An arginine on a helix, at the edge of a hydrophobic patch, was the most distinctive residue of this site on GABA type A receptor associated protein like 1. A series of nanobody variants was ranked against it. Structures and outcomes were computed, not measured, with each effect judged by comparing predicted interfaces.

Target: MKFQYKEDHPFEYRKKEGEKIRKKYPDRVPVIVEKAPKARVPDLDKRKYLVPSDLTVGQFYFLIRKRIHLRPEDALFFFVNNTIPPTSATMGQLYEDNHEEDYFLYVAYSDESVYGKKKALQTRVAAGLGTKEGTLVWH

Starting nanobody: QLQLVESGGGLVQAGGSMRLSCAASGTIDRLVTGWHRQAPGKQRELVAKIFFATAKYDDSVKGRFTISRDNTKNTVYLQMNSLKVEDTAVYYCAALNLEGSFKEYWGQGTQVTVSS

Backbone model:
């Protein structure tokens, strides 16, 4: 997947930064969040996040929806290594399974269920909505 | 800079109730907010935290304490019921920014003393 953060910063810079963050904040994980190519959703004004390891993917999903001002009916999908992560996973587990060699986790978001797809018809997706309202139990 | 101000601490008898408030100087709806406590001679520990509608509690306070948040008033609450002497500590409000600078914000703390 293609990320502007990698275009803006050489690998050795990103690796040193990722290592420093992980050492300083062992209970949190560094995440880069960018819009997928051709997605018809707003850009984020901030792409670098440091999230508690016990935060669920579903909770992080709600944060991003709020940041880009989506309506409840608007579709949004996350992509990690071209795969939609399960909303019930923790960000810590997602990071351990998918972080890059620079120690960042890279997450793309789109209004389409296929990474990089351009679409004339938008489809609502229920998957991320299983955790969007109500009380979640943290473990 | 976000400022956090705790209130509502004091002396209470065991079995009693107390409500702590944390007023923030700015918006908190996108922050992880919560309460930590530090008893004499011990390390600071998480009591409860809330992010959007989801709360997490330390096992020692589950069923007795309730965290809530009013985003329109930028205020976080901790309702403490069935207080025990071991709940005696300084209680700190905290807010965690997940974006950009990764700032952590801490209040000055409020003393809670539970007498037997």

Numbering ran sequentially along each chain, following no antibody scheme. The arginine was target Arg67, and the patch included Leu50, Pro52, Leu55 and Leu63. Each variant was built on and compared with the baseline, the best design up to that point.

## Positions 49, 96 and 100

With lysine 49 to tyrosine, leucine 96 to glutamate and glycine 100 to tyrosine, predicted binding was far weaker. Lys49 had formed a salt bridge with target Asp54, and Leu96 had rested against Arg28 and Pro52. The variant could not be placed reliably, and no single swap could be blamed.

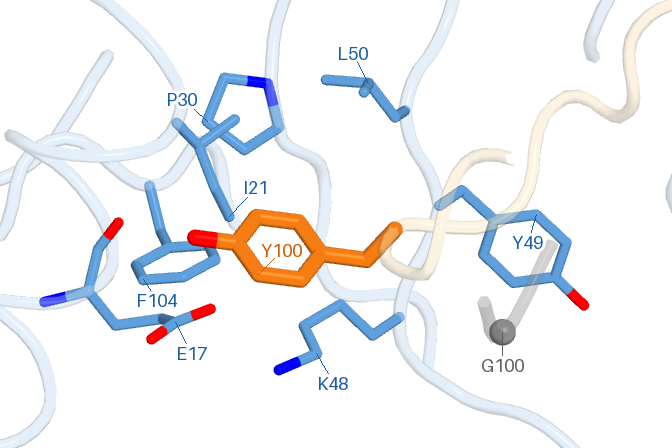
Glycine 100 to tyrosine, overlaid on the earlier pose near target Lys48, Tyr49 and Leu50, with the old residue gray, the new orange and the target blue. Throughout, dashed lines are the polar contacts of just the one model drawn; the text counts only contacts that most of the models share.

## Positions 52 and 56

Swapping phenylalanine 52 to threonine and lysine 56 to isoleucine was predicted to diminish binding. This removed a ring lying against target Phe62, Leu63 and Lys66, and a charge paired with Asp54. The resulting pose was uncertain.

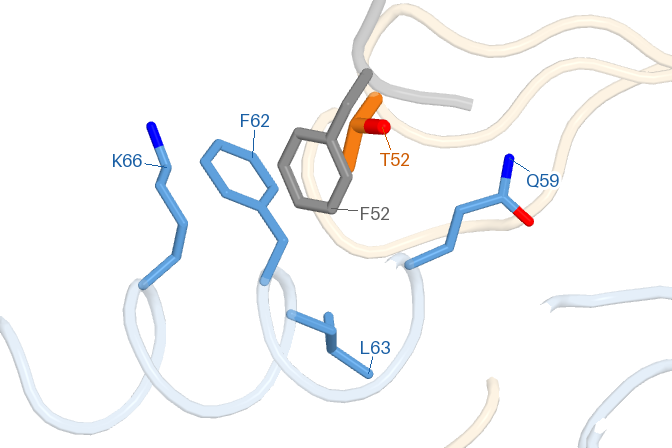
Phenylalanine 52 to threonine, beside target Phe62, Leu63 and Lys66.

## Position 56

Lysine 56 to threonine left predicted binding about the same. Its lost salt bridge to target Asp54 therefore seemed dispensable, making Phe52 the likelier source of the previous setback. The starting design remained the baseline.

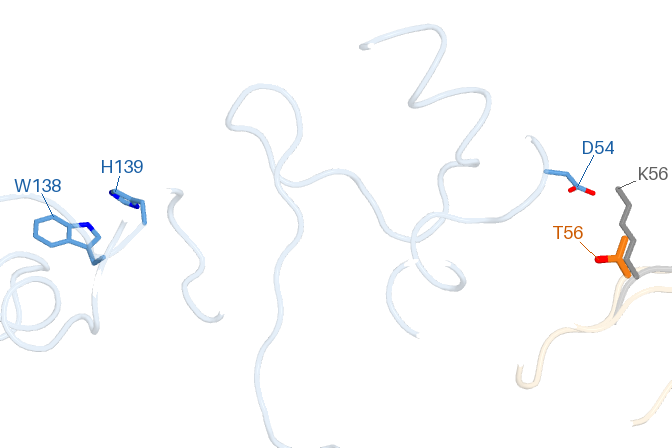
Lysine 56 to threonine, near target Asp54.

## Position 98

Leucine 98 to isoleucine made little difference to the modelled interface and was not kept. Both residues formed a backbone hydrogen bond with target Leu50 and touched Pro52 and Leu63, while isoleucine traded Val51 for Phe60. Either aliphatic shape apparently fitted.

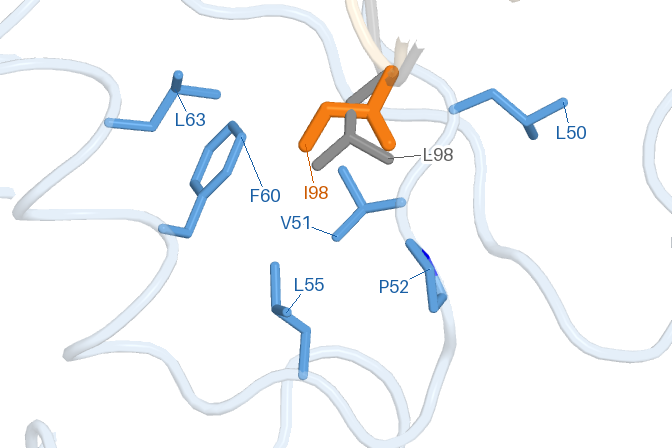
Leucine 98 to isoleucine, among target Leu50, Pro52, Phe60 and Leu63.

## Positions 30 and 53

The variant with arginine 30 to glutamate and alanine 53 to glycine was predicted to bind better and became the baseline. Arg30 had held a positive charge beside target Arg67, whereas glutamate formed a salt bridge with it. Position 53 had no stable contact, so charge reversal was the likely cause, though it was not tested alone.

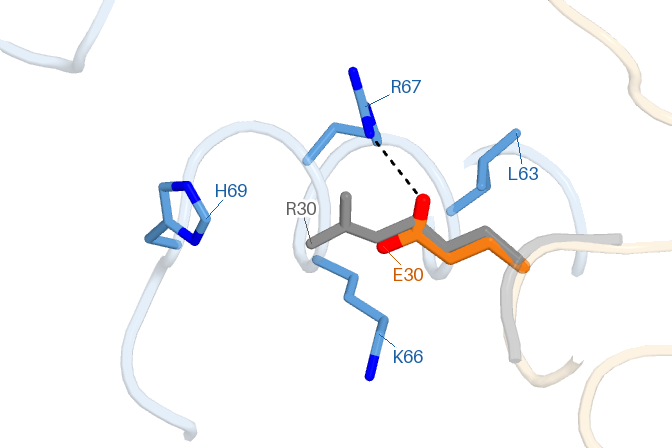
Arginine 30 to glutamate, near target Leu63, Lys66 and Arg67.

## Positions 98 and 104

After leucine 98 to phenylalanine and glutamate 104 to glycine, the modelled interface deteriorated. Phenylalanine kept the backbone bond to target Leu50 but touched Leu55 instead of Val51, and glycine gave up a salt bridge with Arg28. Either the bulk or the lost charge could have been responsible.

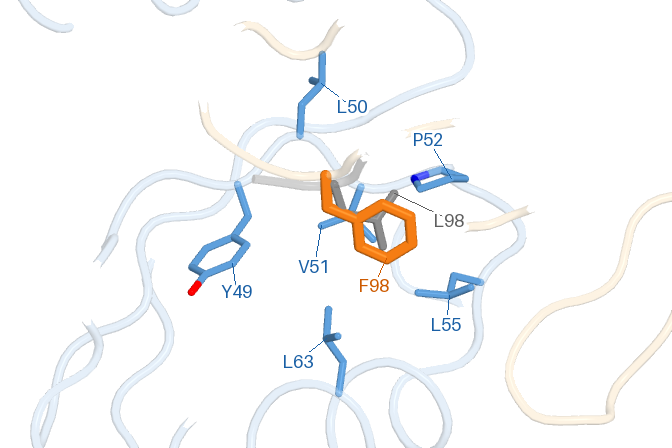
Leucine 98 to phenylalanine, among target Val51, Pro52, Leu55 and Leu63.

## Position 30

Glutamate 30 to aspartate was predicted to boost binding and was carried forward. The shorter acid paired with target Lys66 as well as Arg67, suggesting that its charge was better placed in this pose.

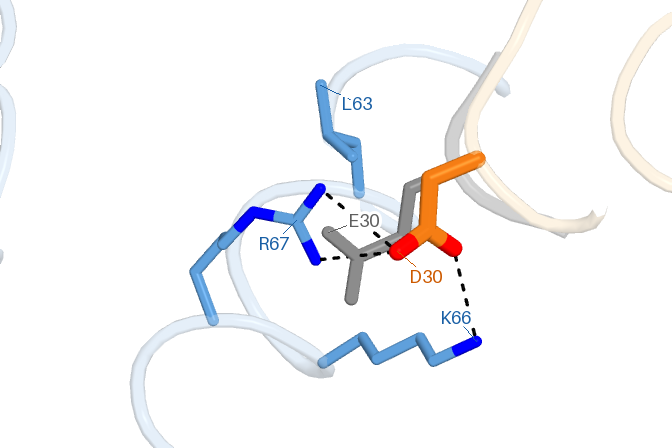
Glutamate 30 to aspartate, beside target Lys66 and Arg67.

## Positions 96 and 102

Leucine 96 to histidine with phenylalanine 102 to leucine made predicted binding much weaker. The more polar histidine retained target Pro52 but lost Arg28. Residue 102 stayed on target Leu50 while moving from Lys48 and Tyr49 to Tyr25 and Arg28.

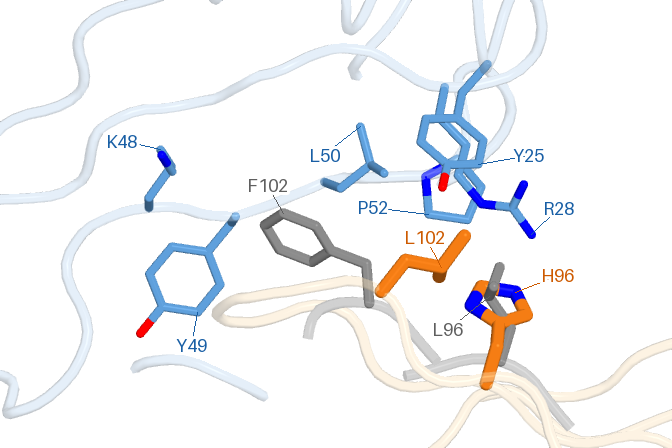
Leucine 96 to histidine and phenylalanine 102 to leucine, near target Tyr25, Arg28, Leu50 and Pro52.

## Position 102

With phenylalanine 102 to leucine alone, the nanobody was again predicted to bind far worse. Leucine touched target Tyr25 and Leu50 but left Lys48 and Tyr49, and binder Asp30 lost its bridge to Lys66. The cost may thus have spread beyond the swapped residue.

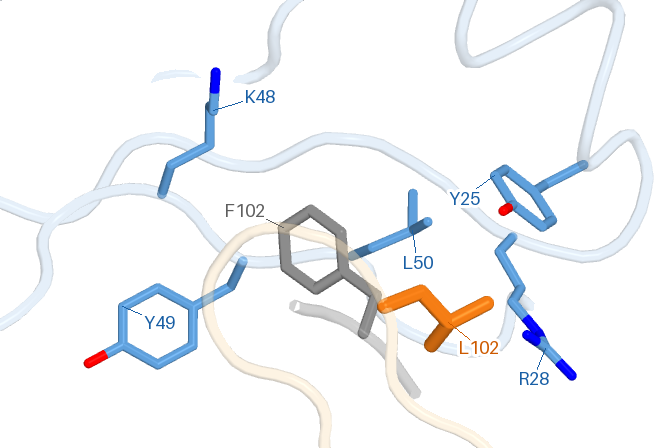
Phenylalanine 102 to leucine, near target Tyr25, Lys48, Tyr49 and Leu50.

## Positions 99 and 102

Glutamate 99 to serine plus phenylalanine 102 to isoleucine was predicted to diminish binding. A salt bridge to target Arg67 became a hydrogen bond, and isoleucine reached only Leu50. Binder Asp30 again lost Lys66, so poorer charge pairing and packing may both have contributed.

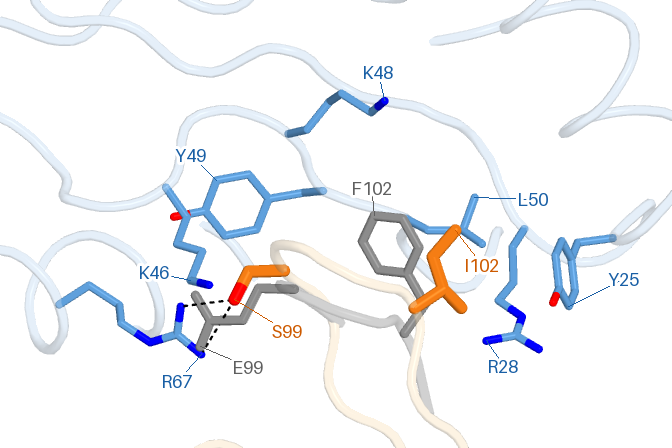
Glutamate 99 to serine and phenylalanine 102 to isoleucine, near target Tyr49, Leu50 and Arg67.

## Position 32

Valine 32 to alanine sharply weakened predicted binding and left no dependable pose. Valine had only grazed target Pro52, so direct contacts did not explain the loss. It may have supported the neighbouring binder loops.

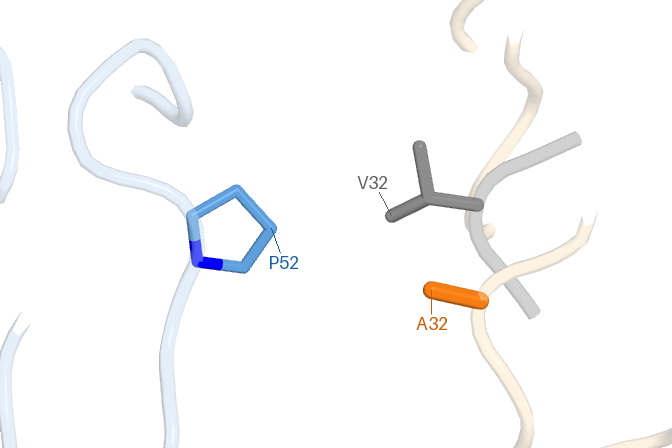
Valine 32 to alanine, near target Pro52.

## Positions 54 and 99

With threonine 54 to isoleucine and glutamate 99 to aspartate, the modelled interface improved, and both swaps entered the baseline. Residue 54 stayed against target Gln59, while Asp99 kept the Arg67 bridge and added contact with Lys46. Binder Gly100 gained a backbone bond to Lys48, binder Asn97 bonded to Arg67, and binder Asp29 replaced Asp30 against Lys66. Neither swap could be credited separately.

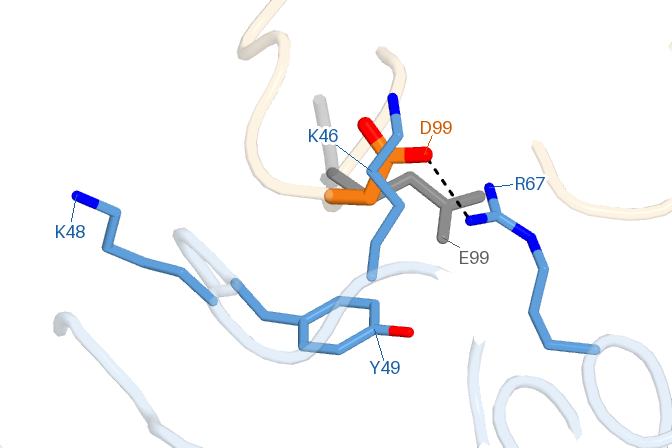
Glutamate 99 to aspartate, among target Lys46, Tyr49 and Arg67.

## Positions 30, 97 and 102

Combining aspartate 30 to glutamate, asparagine 97 to lysine and phenylalanine 102 to glycine gave a new baseline, predicted to bind more tightly. The pose shifted. Glu30 kept the bridge to target Arg67 and settled against Leu63 and Lys66. Gly102 bonded through its backbone to Arg28, replacing ring contacts that by then lay on Ile21 and Leu50.

Less favorably, Lys97 lost the Arg67 hydrogen bond and approached the positive target Lys46, while binder Asp99 switched its bridge from Arg67 to Lys46. The shift may explain why losing the ring was tolerated here, unlike with leucine or isoleucine.

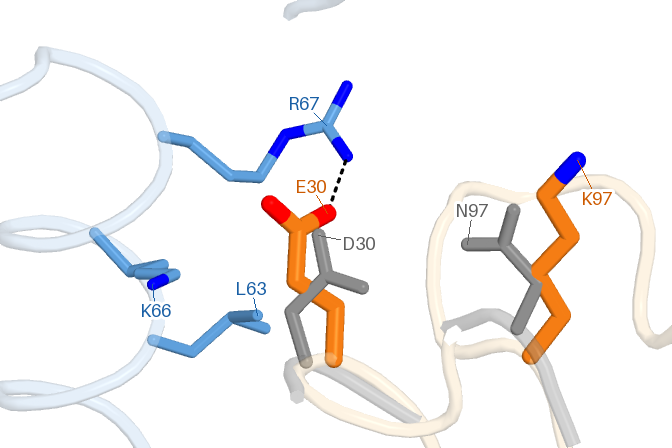
Aspartate 30 to glutamate and asparagine 97 to lysine, with target Leu63, Lys66 and Arg67.

## Position 99

Aspartate 99 to tryptophan left predicted binding essentially unchanged and was not adopted. The ring lay against target Lys46, Tyr49 and Arg67, perhaps offsetting the lost salt bridge to Lys46.

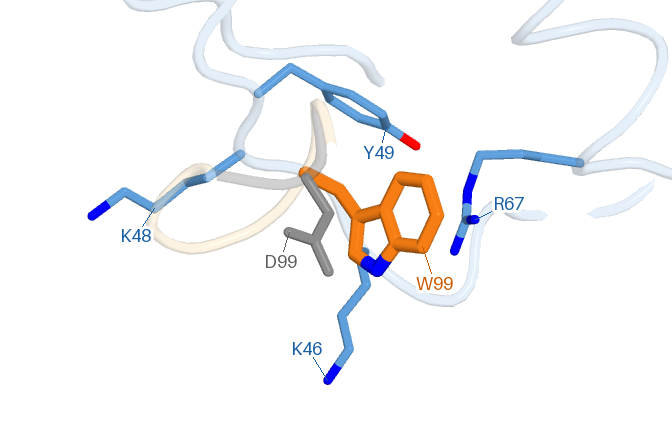
Aspartate 99 to tryptophan, among target Lys46, Tyr49 and Arg67.

## Positions 52 and 96

On swapping phenylalanine 52 to histidine and leucine 96 to tyrosine, the modelled interface deteriorated severely. Phe52 had covered target Phe62 and Leu63, and Leu96 had met Arg28 and Pro52. More polar rings may have suited these surfaces poorly, but no reliable pose emerged to show it.

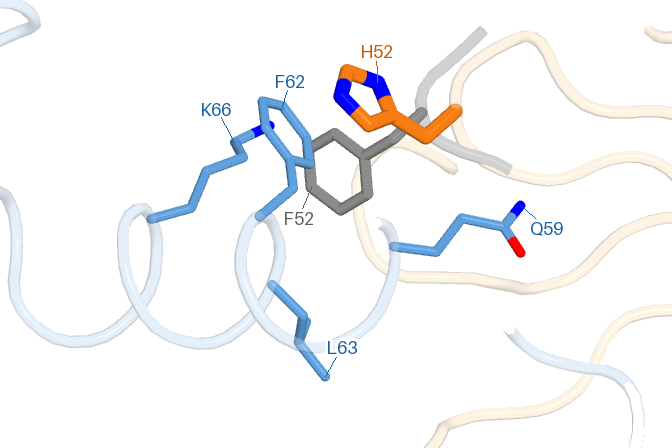
Phenylalanine 52 to histidine, beside target Phe62 and Leu63.

## Positions 30 and 98

The variant carrying glutamate 30 to aspartate and leucine 98 to phenylalanine was predicted to bind much more weakly. Asp30 still bridged to target Arg67 but packed less, and Phe98 again exchanged Val51 for Leu55. Both Phe98 variants fared badly, casting suspicion on the ring, although aspartate may also have suited the shifted pose less well.

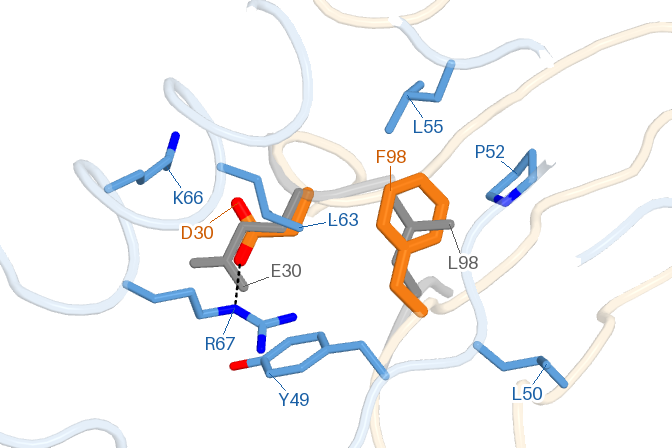
Glutamate 30 to aspartate and leucine 98 to phenylalanine, near target Leu55, Leu63 and Arg67.

## Position 96

Leucine 96 to tyrosine alone was predicted to diminish binding greatly. Tyrosine still touched target Arg28 and Pro52, but binder Phe51 lost its packing with Gln59, and binder Lys56 its bridge to Asp54. The larger side chain plausibly displaced other parts of the interface.

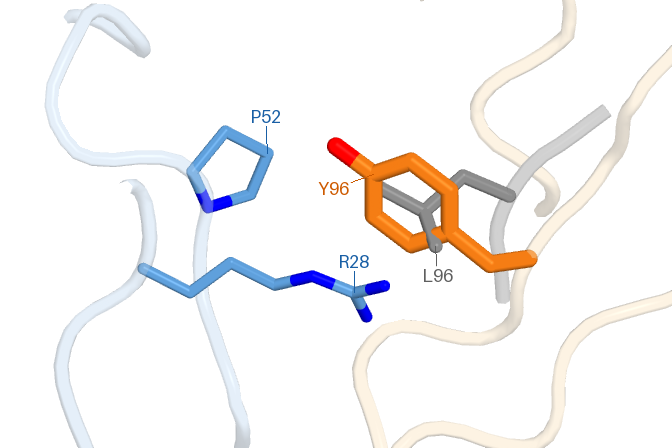
Leucine 96 to tyrosine, beside target Arg28 and Pro52.

## What the predictions favored

The best design came from the swaps at positions 30, 97 and 102 and was predicted to bind far better than the start. It differed from the start by Glu30, Gly53, Ile54, Lys97, Asp99 and Gly102.

Best design: QLQLVESGGGLVQAGGSMRLSCAASGTIDELVTGWHRQAPGKQRELVAKIFFGIAKYDDSVKGRFTISRDNTKNTVYLQMNSLKVEDTAVYYCAALKLDGSGKEYWGQGTQVTVSS

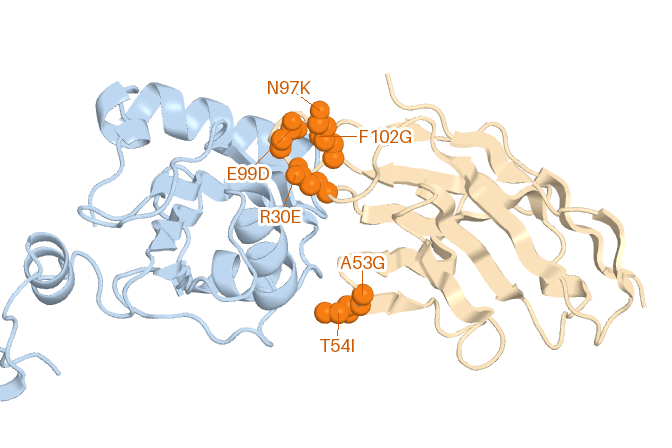
The final complex, with the target pale blue, the binder pale orange and side chains differing from the start as orange spheres.

The predictions favored a hydrophobic centre with complementary charges around it. Binder Phe51 and Phe52 covered the helix around target Leu63, Leu96 lay against Pro52, and leucine or isoleucine suited position 98. The backbones of residues 98 and 100 paired with the target strand at Leu50 and Lys48.

At the rim, an acid was favored at binder position 30, facing Lys66 and Arg67, with its best length possibly depending on pose. Binder Lys49 and Glu104 bridged to Asp54 and Arg28, though neither was tested alone. Positions 56 and 99 tolerated some change.

The models argued against arginine at 30, alanine at 32, tyrosine at 96 and leucine at 102, and less certainly against polar residues at 52 or phenylalanine at 98. Glycine at 102 was supported only alongside its companion swaps, in the shifted pose.